# Nanobody mutants against an HTH dtxR-type protein

The target is an HTH dtxR-type domain-containing protein from Eubacteriales.

Target sequence: MEGLLLKIQESAENYLETILIISLRQEHVRSIDIVNELDFSKPSVSVAMKNLRLNGYIKMDSNGFITLTDAGRQIAETIYERHTLLSKWLTKLGVEPQIAAADACRIEHVISKESFEAIKKHTQNSISEQ

Starting nanobody, numbered sequentially along the chain: QVQLQESGGGLVQAGGSLRLSCAASGFTSIIYTDGWYRQAPGKEREFVAWIDGLGDTGYADSVKGRFTISRDNAKNTVYLQMNSLKPEDTAVYYCARKALGSSSVGRYWGQGTQVTVSS

Co-folded model of the target and the binder:
């Protein structure tokens, strides 16, 4: 049960981050944009969007335009911040940028808030000086 | 007061290069995507390139392979390196930022910089 719930949460977080990312570069987000961004099947994305809507993380209007609720936005922002900071941190440590981005994507869902905040504080003192 | 200020435009011969800069100031959000758009006389503003906070980029088909978008986070500045310029690239180039505000996503525009490519 707990392992399944954790896996569902990681998938949901990936979708919510993706919706945020797309919304920052275009006016409207549709399921097809998510399909193209993640290269997932249309049925898989459709099921995920229905579940996110039913659980209160997104809204979908009559035109099919997807928006984040406050709850969905909070999750998406948290994951996005983790992704960007961890990727930059690993790159500064000497990790090849593509590997750093992939590993940041893996870490962003599982790291505790306390550990992330400690890394963030450390990198702000070190990386921002550059 | 948030501001985007473009620079680096000018007159250049076909085949030449220019580097545009966009300095951002006054923004408090750390979650944003920057982009370049252009508008030729009598035409609608069109997308050129974007760069997000994850370092991913995207380009319009008409500029792929010739233009490179990049960012210097320390200077809060976005660049557009334009190589192999063509007369068709003549336009006013606008920097744009789409950023999360406290209640919604906001889109911000610079004042534009003229690029003229002569044959």
């Amino acid at each position: 049960m707990e392992g399944l719930l954790l896996k569902i949460q990681e998938s949901a977080e990936n979708y919510l981050e993706t919706i945020l990312i797309i919304s920052l570069r275009q006016e409207h987000v549709r399921s097809i944009d998510i399909v193209n961004e993640l290269d997932f099947s249309k049925p898989s994305v459709s099921v995920a969007m229905k579940n996110l809507r039913l659980n209160g993380y997104i809204k979908m209007d009559s035109n099919g335009f997807i928006t984040l609720t406050d709850a969905g936005r909070q999750i998406a922002e948290t994951i996005y911040e983790r992704h960007t900071l961890l990727s930059k941190w690993l790159t500064k440590l000497g990790v090849e940028p593509q590997i750093a981005a992939a590993d940041a994507c893996r870490i962003e869902h599982v790291i505790s808030k306390e550990s992330f905040e400690a890394i963030k504080k450390h990198t702000q003192n070190s990386i921002s000086e550059q | 007061q948030v501001q985007l200020q473009e620079s680096g435009g000018g007159l250049v011969q076909a085949g030449g290069s220019l580097r545009l800069s966009c300095a951002a100031s006054g923004f408090t959000s750390i979650i944003y995507t920057d982009g370049w758009y252009r508008q030729a006389p009598g035409k609608e503003r069109e997308f050129v390139a974007w760069i997000d906070g994850l370092g991913d980029t995207g380009y319009a088909d008409s500029v792929k392979g010739r233009f490179t978008i990049s960012r210097d986070n320390a200077k809060n500045t976005v660049y557009l390196q334009m190589n192999s310029l063509k007369p068709e690239d003549t336009a006013v180039y606008y920097c744009a930022r789409k950023a999360l505000g406290s209640s919604s996503v906001g889109r911000y525009w610079g004042q534009g910089t003229q690029v003229t490519v002569s044959s």

Every structure and every effect on binding here is computed rather than measured, and reflects how a structure prediction model judges the interface.

## 1. G101L

Q: In the binder's CDR3, G101 makes a backbone hydrogen bond to target R73. What happens when G101L gives it a bulky, nonpolar side chain?

A: Predicted binding is about the same, and the starting design remains the running best. L101 keeps the bond, and binder S104 gains a backbone hydrogen bond to the same arginine. There appears to be room for a side chain, though leucine brings no clear benefit.

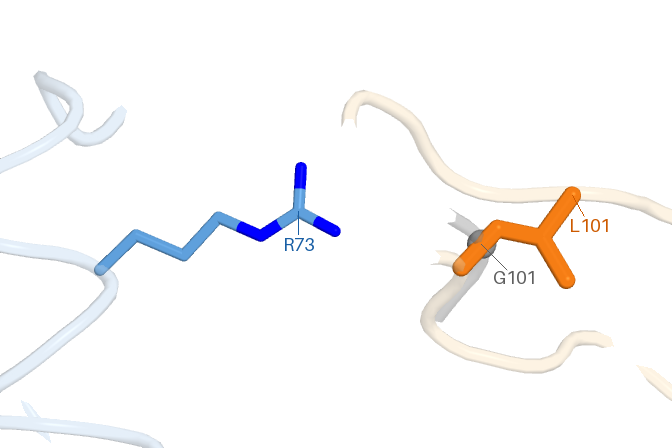
G101L beside target R73, with the old residue in gray, the new one in orange and the target in blue. These views use one predicted model apiece and draw its polar contacts as dashes; the description keeps to bonds found in a majority of the models.

## 2. I31L

Q: Binder I31, in CDR1, rests against the helical target residues E77 and Y80. How does its isomer fare in I31L?

A: The mutant scores far below the running best, and the model cannot place it reliably on the target. The two side chains are equally large and similarly hydrophobic, so shape is the likely issue: isoleucine branches closer to the backbone.

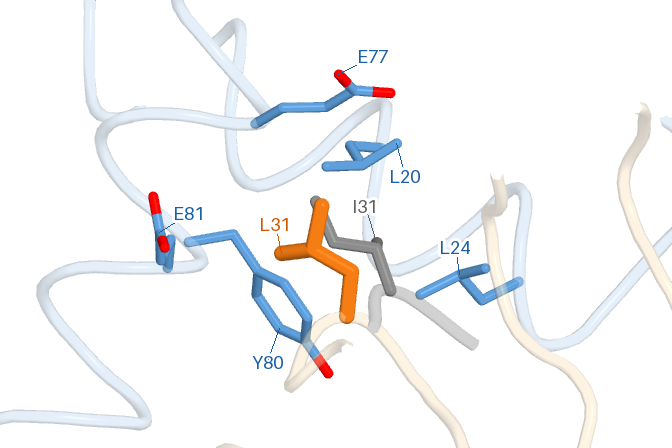
I31L with target L20, L24, E77, Y80 and E81.

## 3. K98T

Q: K98 in CDR3 hydrogen-bonds to the backbone of target S23 and Q26 and lies against target L24. What does the shorter, uncharged side chain of K98T do?

A: Predicted binding is much weaker, with no dependable bound structure. Lysine reaches the place where a target helix gives way to a loop, and exposed carbonyls at such helix ends generally suit a positive charge. Threonine probably lacks both the reach and the charge required.

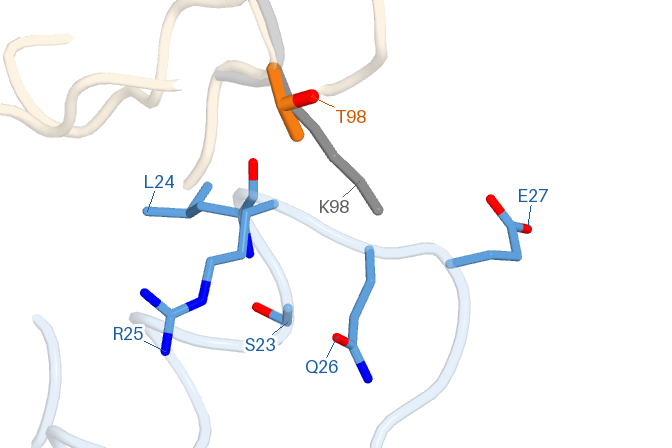
K98T laid onto the earlier design's pose, with target S23 through E27.

## 4. G101K

Q: G101K places a lysine at the CDR3 glycine whose backbone bonds to target R73. How does this compare with the running best?

A: It is predicted to bind far worse, and its position on the target becomes uncertain. Since leucine is tolerated here, the loss of glycine is an unlikely cause. Repulsion between lysine and the positive R73 would fit both results.

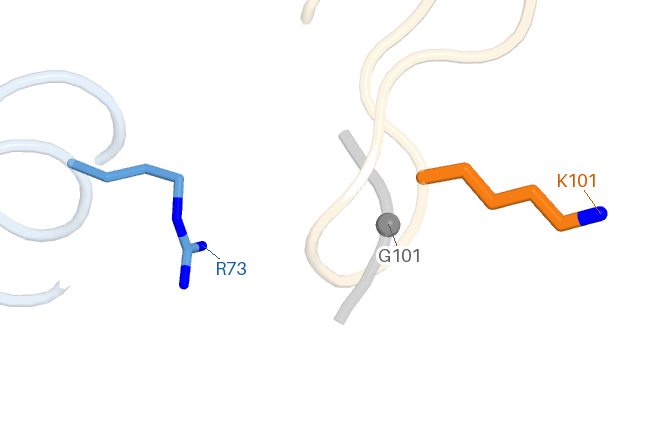
G101K next to target R73.

## 5. L100K

Q: The neighboring CDR3 residue, L100, contacts target L20, R73 and E77. What follows from making it positively charged with L100K?

A: This mutant scores far below the running best and yields no trustworthy complex. Lysine could in principle pair with target E77, but it would also bring its charge near R73 and the nonpolar L20, which may cost more than the pairing returns.

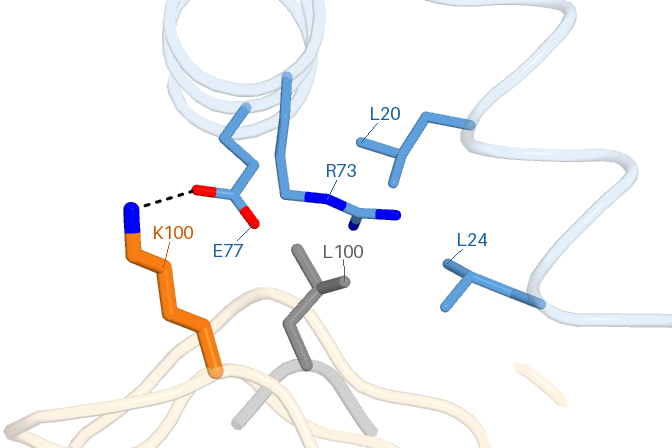
L100K among target L20, L24, R73 and E77.

## 6. L54Y

Q: In CDR2, L54 sits against target I21, Y80, H83 and T84. What is the effect of L54Y, which supplies an aromatic ring tipped with a hydroxyl?

A: The mutant is predicted to bind better and becomes the running best. Y54 retains leucine's partners and extends to target E17, both touching it and forming a hydrogen bond. The likely advantage is that one side chain now covers the patch and satisfies a polar group at its edge.

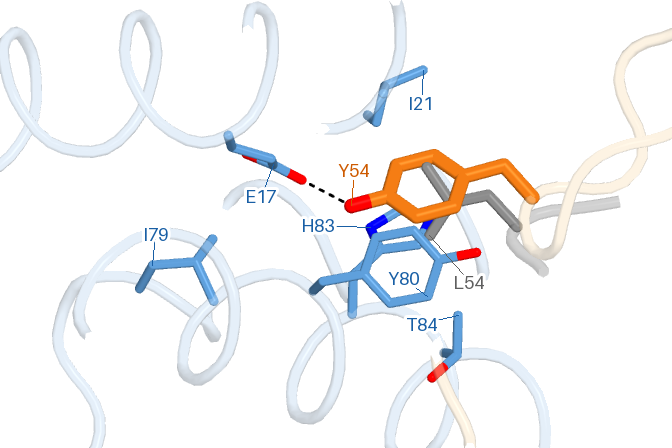
L54Y with target E17, I21, Y80, H83 and T84.

## 7. Y54E

Q: Binder Y54 now bonds to target E17 and contacts I21, Y80, H83 and T84. How does an acidic side chain fare there in Y54E?

A: Predicted binding is far weaker, and no reliable arrangement of the two proteins emerges. Glutamate offers little nonpolar surface and would point a negative charge toward target E17. Either feature could account for the drop.

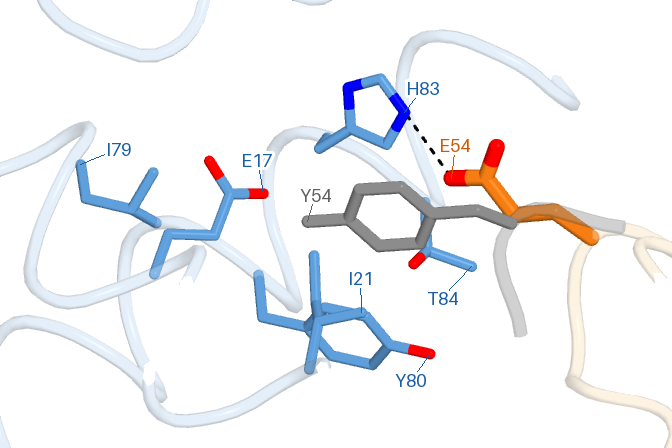
Y54E with target E17, I21, Y80, H83 and T84.

## 8. A99T

Q: A99 in CDR3 has no consistent contact with the target. What does A99T change?

A: It scores above the running best, so T99 is carried forward alongside Y54. The threonine only grazes target L24, which hardly explains the gain. It may instead influence the shape of CDR3.

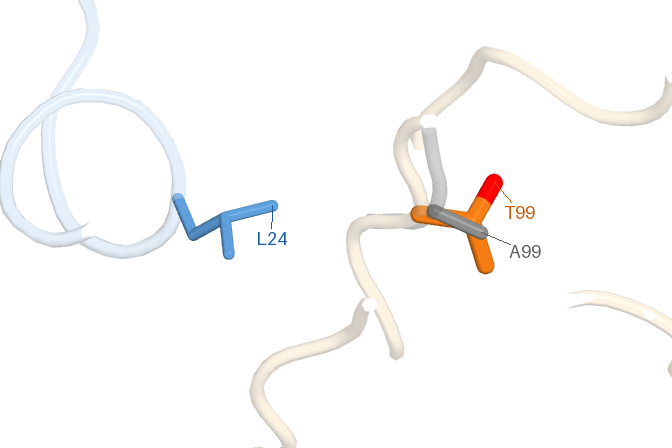
A99T near target L24.

## 9. Y54F

Q: Y54F keeps the CDR2 ring that lies on target I21, Y80, H83 and T84, and removes the hydroxyl that bonds to target E17. What is the result?

A: The mutant is predicted to bind much worse. F54 still touches the rest of the patch but loses all contact with E17. Because the hydroxyl is the only chemical difference, this is good evidence that its hydrogen bond matters in the modelled complex.

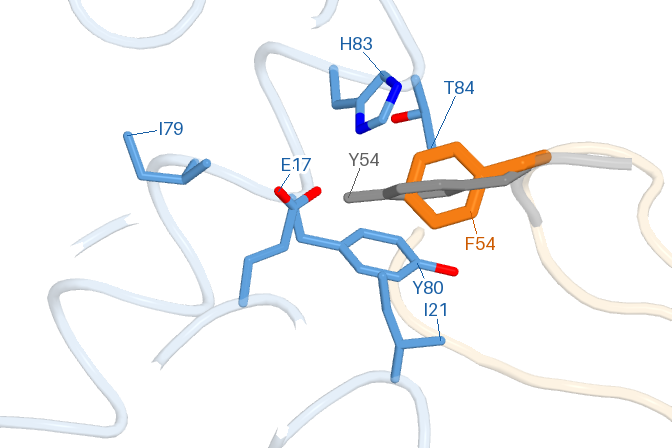
Y54F with target E17, I21, Y80, H83 and T84.

## 10. G53H

Q: Next door in CDR2, G53 forms a backbone hydrogen bond with target Y80. What happens when G53H adds an imidazole side chain?

A: Predicted binding is much weaker, and the model settles on no convincing placement. Histidine may crowd a backbone that has to approach Y80 closely, or the loop may need a bend that glycine adopts most easily. This mutant alone cannot separate the two ideas.

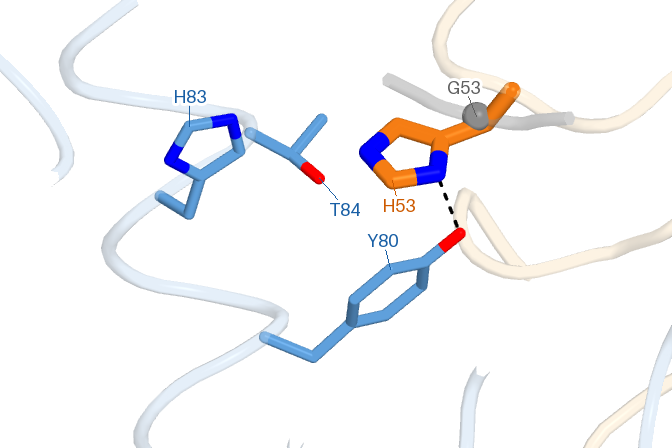
G53H beside target Y80, H83 and T84.

## 11. L100S

Q: In the running best, L100 of CDR3 now leans only on target L20. How does the small, polar serine of L100S compare?

A: Predicted binding is stronger, and S100 joins Y54 and T99 in the running best. Serine gives up L20 and hydrogen-bonds to target E77. Together with the lysine result, obtained in an earlier background, this suggests that a compact, neutral donor can engage E77 without bringing a charge near target R73.

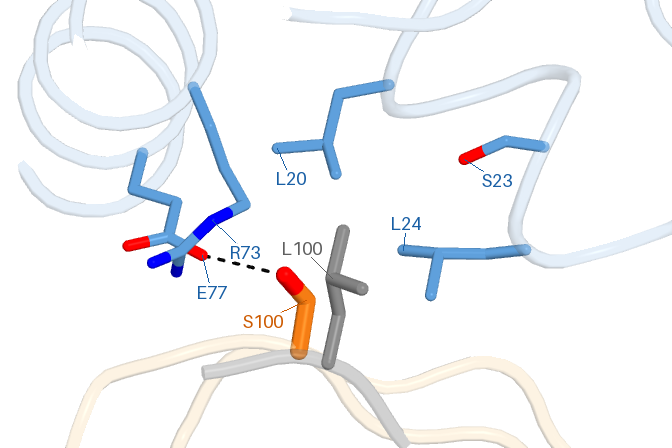
L100S among target L20, S23, L24, R73 and E77.

## 12. Y54T

Q: Binder Y54 spans target I21, Y80, H83 and T84 and bonds to E17. What comes of Y54T, which keeps a hydroxyl on a shorter side chain?

A: The mutant scores far below the running best. T54 merely brushes target H83 and T84, and the bond to E17 is gone. A hydroxyl evidently is not enough without the ring that positions it and covers the surface along the way.

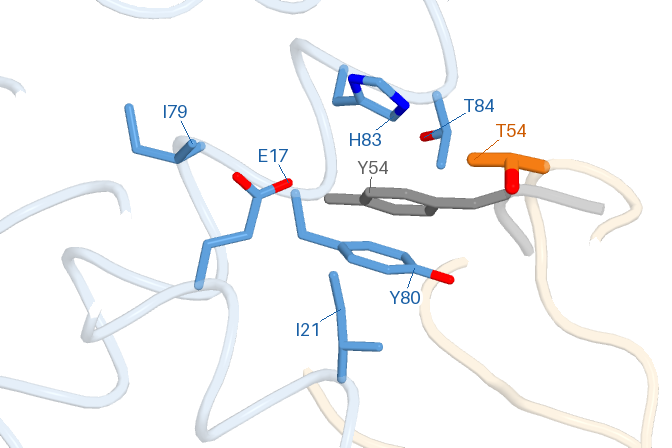
Y54T with target E17, I21, Y80, H83 and T84.

## 13. Y54H

Q: Y54H puts a smaller, polar ring in place of the CDR2 tyrosine that meets target E17, I21, Y80, H83 and T84. How does it score?

A: It scores below the running best, though the drop is milder than for the other replacements of Y54. H54 holds on to target Y80 and H83 but loses E17, I21 and T84, probably because it is too short. The contacts do not explain why histidine costs less than phenylalanine, and those two mutants also differ at binder position 100.

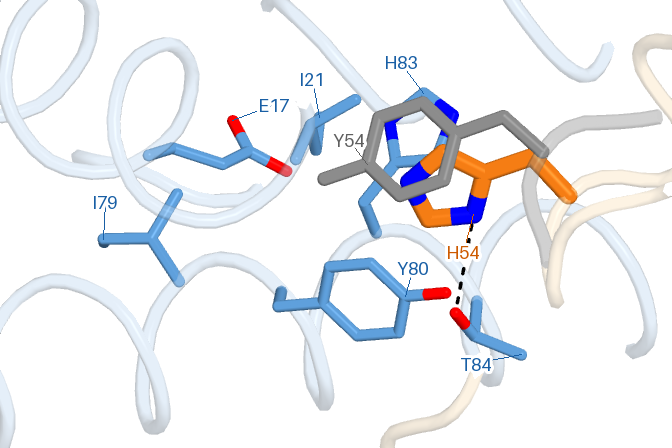
Y54H with target E17, I21, Y80, H83 and T84.

## 14. T33I

Q: T33 in CDR1 touches target L24 and R25 in the running best. What happens when T33I trades its hydroxyl for more hydrocarbon?

A: The mutant is predicted to bind far worse. I33 keeps the same partners, but in CDR3 the backbone of G101 loses its hydrogen bond, which in the running best goes to target E77. The larger side chain may push that loop out of position.

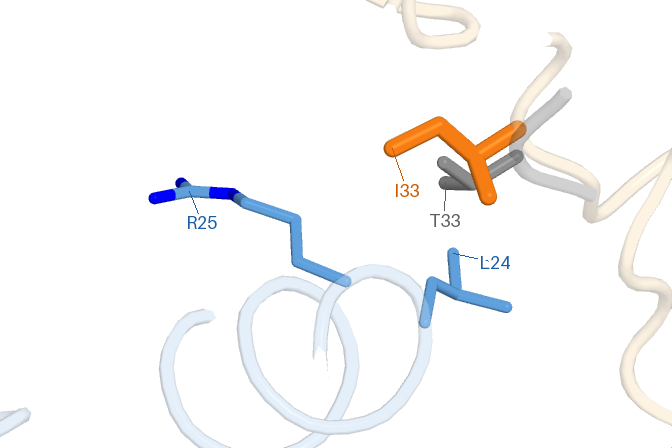
T33I against target L24 and R25.

## 15. T99L

Q: T99 in CDR3 makes only glancing contact with target L24. What does the larger, hydrophobic side chain of T99L do?

A: Predicted binding is much weaker, and the bound structure is too uncertain to read contacts from. With threonine favored over alanine and leucine well behind threonine, this position may have limited room and serve mainly to support the loop.

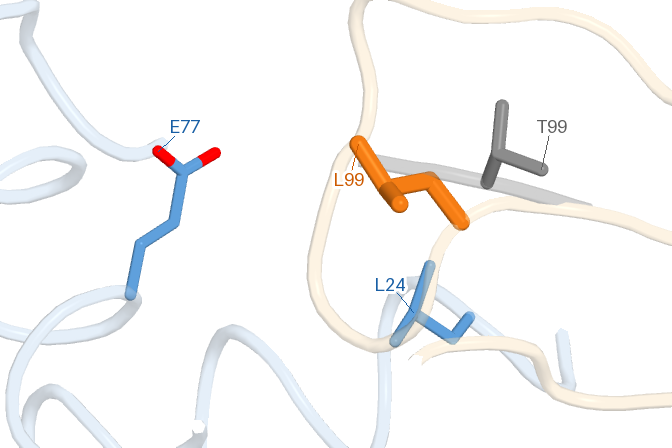
T99L laid onto the earlier design's pose, with target L24 and E77.

## The overall best and what this target favors

The best design carries L54Y/A99T/L100S. It is predicted to bind far better than the starting nanobody, and its interface is modelled with confidence.

Final sequence: QVQLQESGGGLVQAGGSLRLSCAASGFTSIIYTDGWYRQAPGKEREFVAWIDGYGDTGYADSVKGRFTISRDNAKNTVYLQMNSLKPEDTAVYYCARKTSGSSSVGRYWGQGTQVTVSS

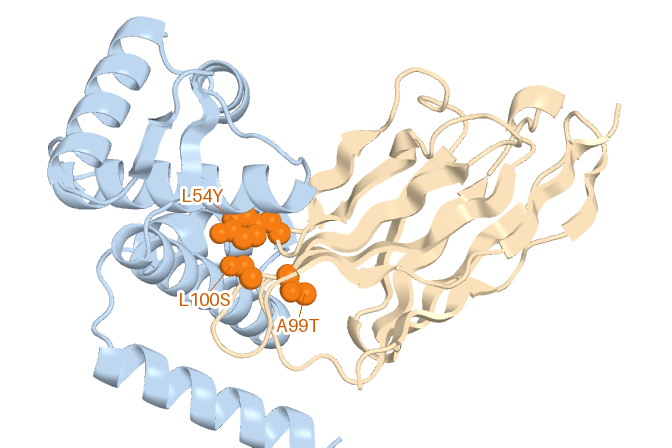
The whole final complex, with the target in pale blue, the binder in pale orange and the side chains of L54Y/A99T/L100S as orange spheres.

On this mostly helical site, the predictions favor tyrosine at binder position 54, with its ring on target I21, Y80, H83 and T84 and its hydroxyl reaching E17. Beside it, they favor keeping G53, whose backbone bonds to target Y80.

In CDR3, they favor a long, positive lysine at 98 for the backbone of target S23, a modestly sized threonine at 99, and a small hydrogen-bond donor, serine, at 100 for target E77. The backbone of binder G101 also bonds to E77.

In CDR1, the preferred residues are isoleucine at 31, against target E77 and Y80, and threonine at 33, against target L24 and R25. Binder I30, Y32 and W50 meet target E81, Y80 and R25 respectively, but their preferences are untested.

The predictions argue against lysine at binder positions 100 and 101, a shortened side chain at 98, and an acidic, short or hydroxyl-free residue at 54. They also advise caution with added bulk at 33, 53 and 99, and with even a shift in branching at 31.